# Tuning a minibinder against GldH, one side chain at a time

The target is the gliding motility-associated lipoprotein GldH from Alloprevotella: MRPFAFALLLSLLLVACNRHHVAKFSYRSTPVDGWESADTLIFPIDSLPADGRYALTIGVRTSSAYPYPFRTLALSIEARFLSQARYADTIYCSLTDHEGDVSGKGVSVYQYSFPVDTFQLHRGARGTITIHHIMRRNLLPGVSDVGIRLERL

The starting design is an 89-residue minibinder: STDTTISILKIILKIILTLPLSSTVKIILLKILVKIAHDVYVKVKKKYDDNDNNDDDDSKKKRKKQKKQLKQLKTIMPEAQDAEEQLQQ

Modelled complex:
Amino acid sequence: MRPFAFALLLSLLLVACNRHHVAKFSYRSTPVDGWESADTLIFPIDSLPADGRYALTIGVRTSSAYPYPFRTLALSIEARFLSQARYADTIYCSLTDHEGDVSGKGVSVYQYSFPVDTFQLHRGARGTITIHHIMRRNLLPGVSDVGIRLERL
Amino acid sequence: STDTTISILKIILKIILTLPLSSTVKIILLKILVKIAHDVYVKVKKKYDDNDNNDDDDSKKKRKKQKKQLKQLKTIMPEAQDAEEQLQQ
């Protein structure tokens, strides 16, 4: 057996063992006719499985057929974990690179990930994460889905 | 027909998610399903937008049917994309 091939396989296994534990992964689709700024997306957190430090990441999905017309997507995010933690901020999600080209992953449907923050939380913690857009245009086209990933580090 | 295609896509998605397939095979099949569903969505959305310019009863009936089809596709596509993303992580 070649020692380098075995060492490479072992390294891949070690990387897999370091994977984070996903506590919440959920997406909401926006309406067919567009996403209104008053349409707040709600992501309930039922009960966390363990004590730990949790990382919140926002996901965005777009389509090449109905492209998002702006460079940036401005989101207002609130995360409220009963009696444990509260987060409220604005994030500016860049959906294009400096040349104006789409920066998402994919060919005809694009996926974007935007890390937000981390929280020290207890097992059994409950809460809600809410997201709405704060673009100047009330009825926002070109955003297919918005979601969250909450993972214990 | 479009309604038939959407029904088949729903069935195929359920089959992919329930069969004891490897993660690699599932990811490939989910990518193909998303592409097909997206192509159907684009075609129906274009017709839906074209019918928005008319106020007669026939156009209103077509728009209602097309909106229902679009809503069904907006259920299929994100379910498949969510499953694909979770299998990669």

The site spans target strands carrying F25, Y27, R61, V109, D145 and R149, and loops carrying V32, D33 and Y66. The binder's second helix lies mainly against the loops, while its third runs from the loops across the strands. All structures and binding outcomes here come from computation, not experiment.

Each mutant makes one swap in the current lead, the best design so far, which at first is the starting design.

## 1. What does E85R do?

Prediction: Computed binding goes down sharply. Binder E85, on the third helix, packs against target F25 and forms salt bridges with R61 and R149. The mutant has no reliable docking position, plausibly because those target arginines repel another positive charge.

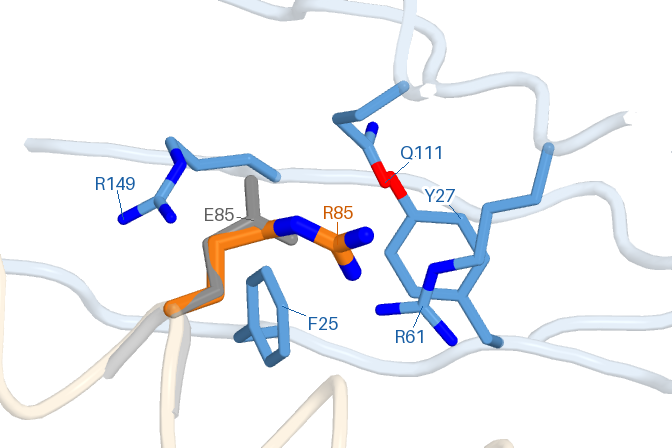
E85R overlaid on the earlier pose near target F25, R61 and R149, with the old side chain gray, the new one orange and target residues blue. In every panel, a dashed line is a polar contact in that particular model; the description keeps to bonds found in a majority of the models.

## 2. How does D82M fare?

Prediction: Computed binding takes a large drop. Binder D82, a turn earlier, rests on target F25 and Y27 and pairs with R61. Methionine keeps the aromatic contacts and adds target S26, but gives up the salt bridge. Extra packing seems a poor substitute for a polar partner to R61.

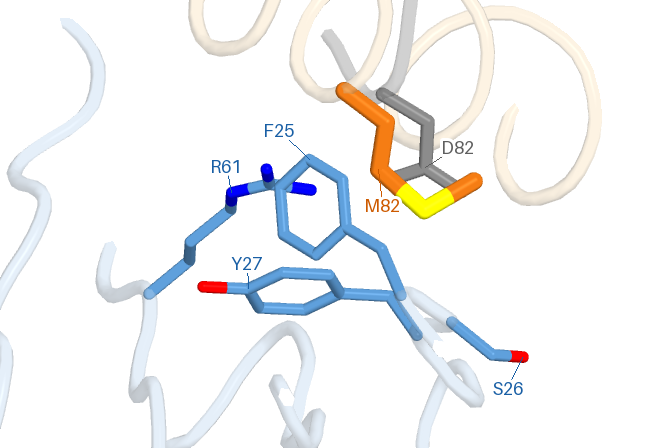
D82M with target F25, S26, Y27 and R61.

## 3. What about Q81M?

Prediction: Computed binding holds about level, and the lead stays. Binder Q81 leans on target R61. Methionine does too and also reaches V109, while binder H38 picks up target S108. These additions bring no clear benefit.

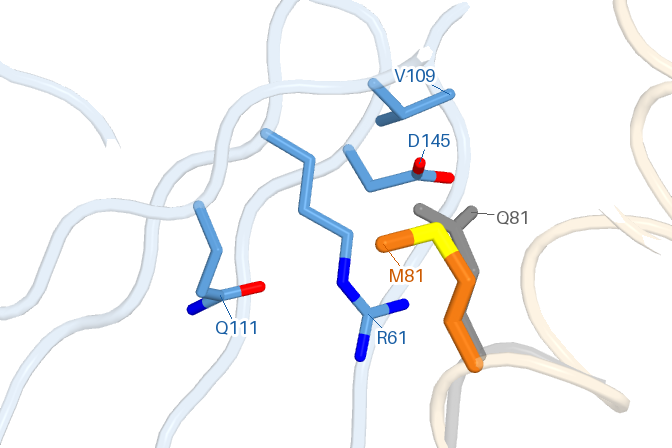
Q81M with target R61, V109, Q111 and D145.

## 4. What happens with D49N?

Prediction: Computed binding goes down. This second-helix position only grazes target Y66, as either acid or amide. Binder K45 even gains a hydrogen bond to the backbone of target V32, so the contacts leave the decline unexplained.

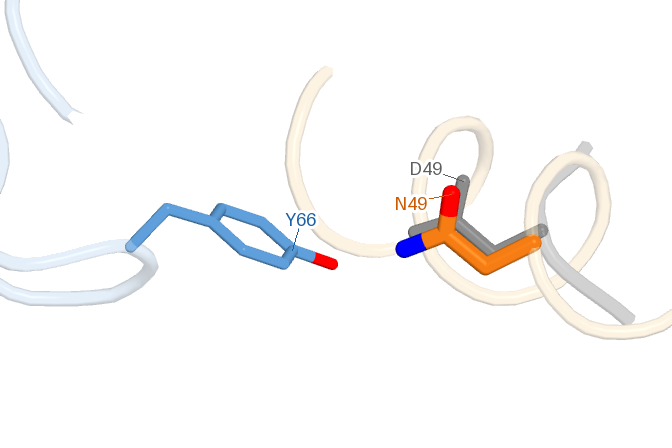
D49N beside target Y66.

## 5. Where does E85T take the design?

Prediction: The swap lowers computed binding. Threonine still touches target F25 and forms a hydrogen bond to Q111, but the salt bridges to R61 and R149 vanish, and binder D82 slips off target Y27. A short neutral group apparently cannot stand in for the acid.

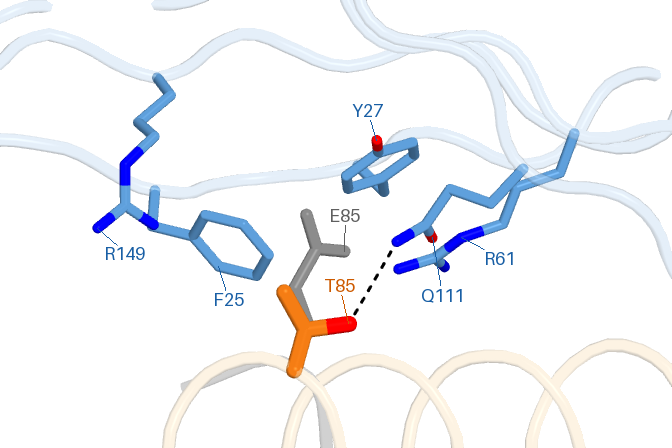
E85T with target F25, R61, Q111 and R149.

## 6. What comes of P78F?

Prediction: Computed binding falls steeply. Binder P78 sits in the third helix against target D145, and with phenylalanine no convincing complex emerges. A rigid, nonpolar ring may fit badly among these largely polar neighbors.

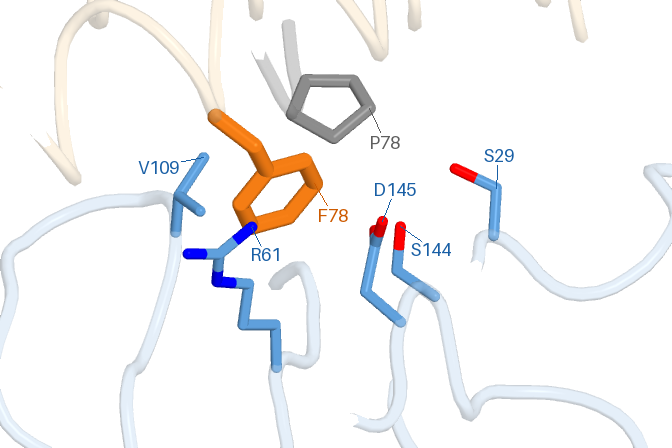
P78F with target S29, R61, S144 and D145.

## 7. How does D82W compare?

Prediction: Computed binding is far lower, and the binder's placement becomes uncertain. Tryptophan removes the salt bridge to target R61 and probably needs more room than F25 and Y27 leave.

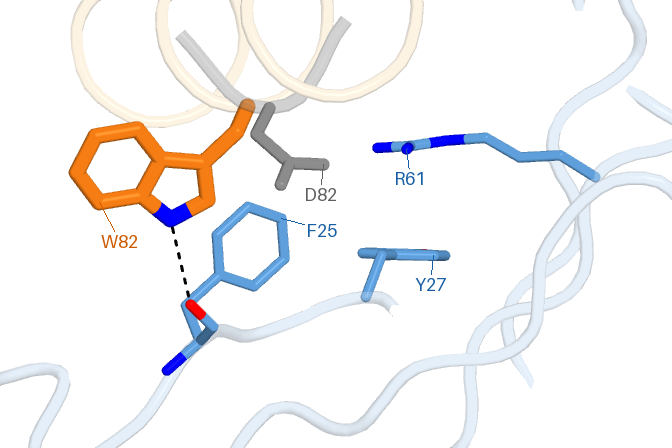
D82W with target F25, Y27 and R61.

## 8. And D82Y?

Prediction: Down goes computed binding, by a wide margin. No dependable pose is found here either. Tyrosine's hydroxyl can form hydrogen bonds, but its ring likely holds it too far out to take over aspartate's link to target R61.

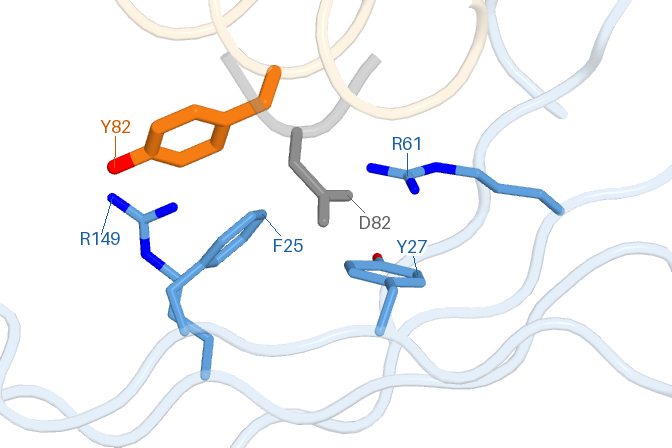
D82Y with target F25, Y27, R61 and R149.

## 9. What does Q81N change?

Prediction: Computed binding declines. The shorter amide still touches target R61, but binder H38 loses its contact with target V109. One less carbon may leave this corner more loosely filled.

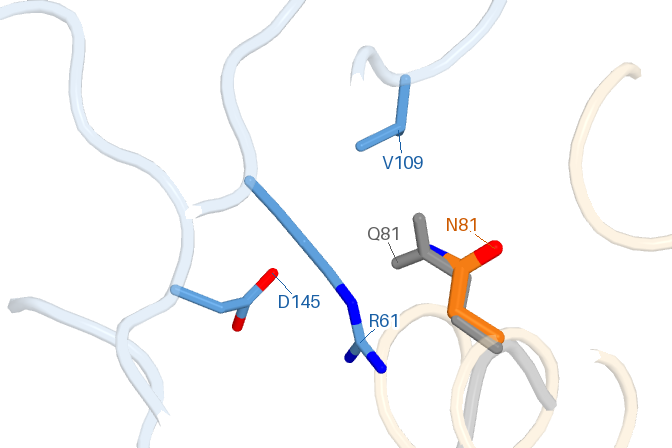
Q81N with target R61, V109 and D145.

## 10. What is the effect of D82N?

Prediction: Computed binding goes up, and this mutant becomes the current lead. Asparagine keeps aspartate's shape and its packing on target F25 and Y27, while the salt bridge to R61 becomes a hydrogen bond. A neutral amide may be cheaper to bury beside aromatic rings, especially with binder E85 already offering R61 a negative charge.

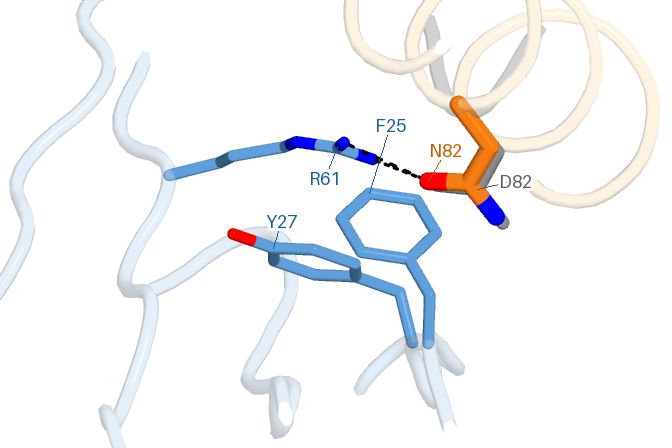
D82N with target F25, Y27 and R61.

## 11. How does N82S fare?

Prediction: Computed binding drops far below the new lead's. Serine keeps the hydrogen bond to target R61 and the contact with F25, but falls short of Y27. The bond alone seems insufficient without enough side chain to fill the space.

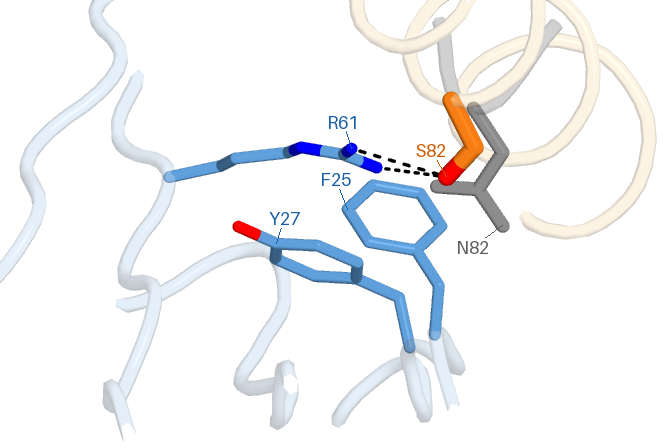
N82S with target F25, Y27 and R61.

## 12. What happens with K74E?

Prediction: The swap cuts computed binding heavily. Binder K74, on the third helix, lies against target S29 and V32 and forms hydrogen bonds to the backbone of T30 and S144. The mutant finds no trustworthy pose. Glutamate cannot donate hydrogen bonds to backbone carbonyls as lysine can, which may be why.

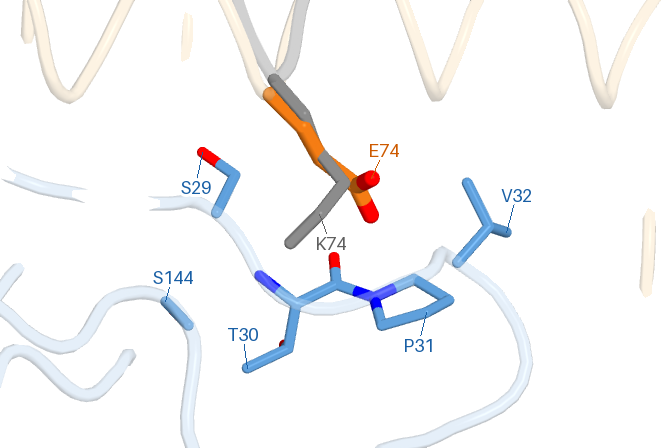
K74E overlaid on the earlier pose near target S29, T30, V32 and S144.

## 13. What about E85A?

Prediction: Computed binding goes down. Alanine retains the contact with target F25 but loses the salt bridge that E85 makes to R61 in this lead. Together with the arginine and threonine results, this suggests the negative charge matters.

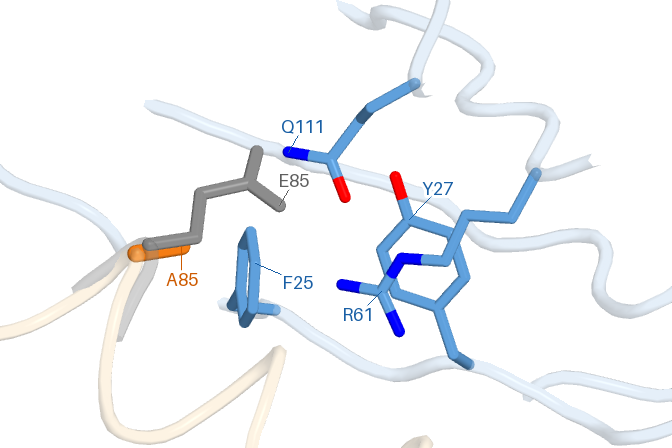
E85A with target F25, Y27, R61 and Q111.

## 14. What does Q81L do?

Prediction: Computed binding rises, and the current lead now carries Q81L and D82N. Leucine packs against both target R61 and V109. Binder E85 regains its salt bridge to target R149, and binder H38 trades target V109 for a hydrogen bond to the backbone of S108.

Methionine also reached V109 without a clear gain, so that contact is not the whole explanation. Leucine's branched, less flexible shape may fit better, though methionine was tried before D82N was present.

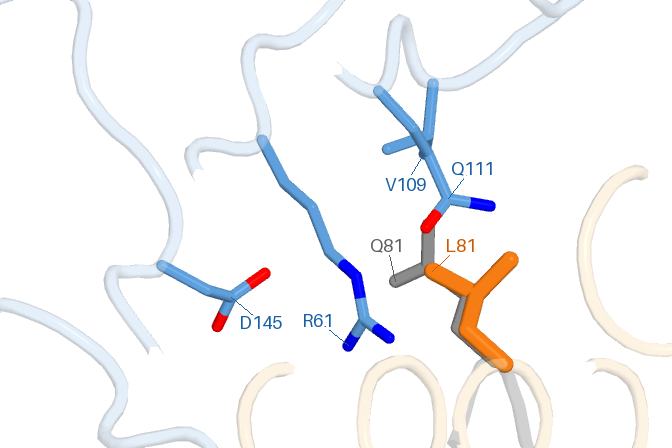
Q81L with target R61, V109, Q111 and D145.

## 15. How does L81A compare?

Prediction: A large loss of computed binding follows. Alanine touches target R61 but cannot reach V109, which binder H38 contacts again. Binder K67 also loses target V32, and binder P78 loses target D145. Nonpolar character apparently needs sufficient size behind it here.

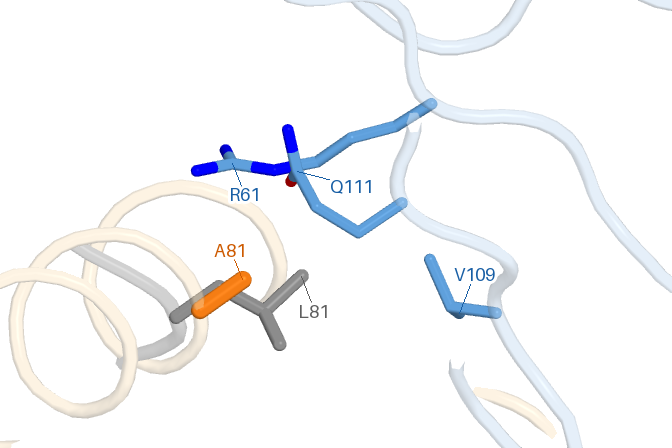
L81A with target R61, V109 and Q111.

## 16. What comes of N82V?

Prediction: Computed binding sinks a long way. Valine packs on target F25 and Y27 but has no way to form a hydrogen bond with R61. Nearby, binder L81 loses target V109 and binder E85 loses target R149. As with methionine, packing without a polar group seems inadequate, and valine's branching may also strain the helix.

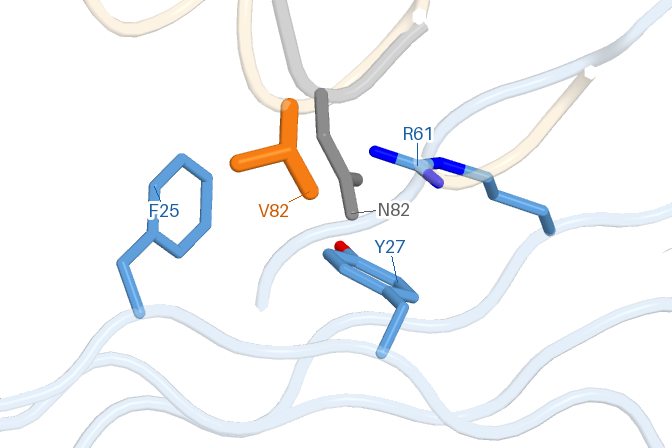
N82V with target F25, Y27 and R61.

## 17. Where does P78R take the design?

Prediction: Computed binding goes up, making this mutant the current lead. Arginine keeps proline's contact with target D145, extends to Y27 and forms a hydrogen bond to S29, with a backbone hydrogen bond linking it to target R61 as well. Binder K74 gives up target S29, and binder V42 loses target A65.

Phenylalanine's result suggests that bulk, or simply removing a proline from the helix, is not enough. A flexible chain with a polar, positive tip probably suits this spot near an aspartate.

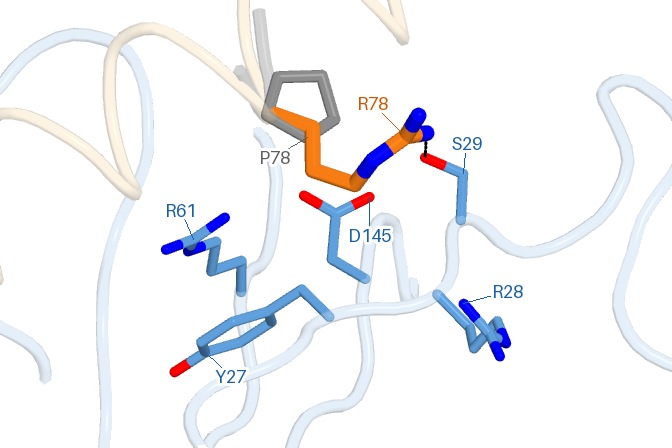
P78R with target Y27, S29, R61 and D145.

## What this target asks of a binder

The best design combines P78R, Q81L and D82N, and its predicted binding is far above the starting design's.

Final sequence: STDTTISILKIILKIILTLPLSSTVKIILLKILVKIAHDVYVKVKKKYDDNDNNDDDDSKKKRKKQKKQLKQLKTIMREALNAEEQLQQ

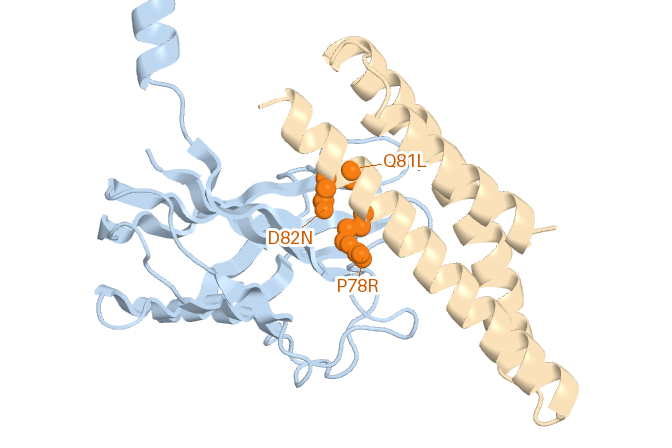
The final complex, with the target pale blue, the binder pale orange and the changed side chains as orange spheres.

The predictions favor a third helix arranged around target R61. Binder position 85 does best with glutamate, facing target R61 and R149. Position 82 prefers asparagine, which fits against target F25 and Y27 while bonding to R61. Position 81 favors leucine against target R61 and V109, and position 78 favors arginine, reaching target Y27, S29 and D145. Lysine at 74 supplies hydrogen bonds to the target backbone.

The rest of the modelled interface is not tested by swaps. Binder H38 bonds to target S63 and S108, binder Y41, V42 and K45 meet target Y66, and binder Y48, K67 and L70 hold the target loop at V32 and D33.

The predictions argue against reversing the charge at 74 or 85, neutral residues at 85, and aromatic rings at 78 or 82. They also disfavor serine or nonpolar side chains at 82, short ones at 81, and replacing the peripheral D49 with asparagine.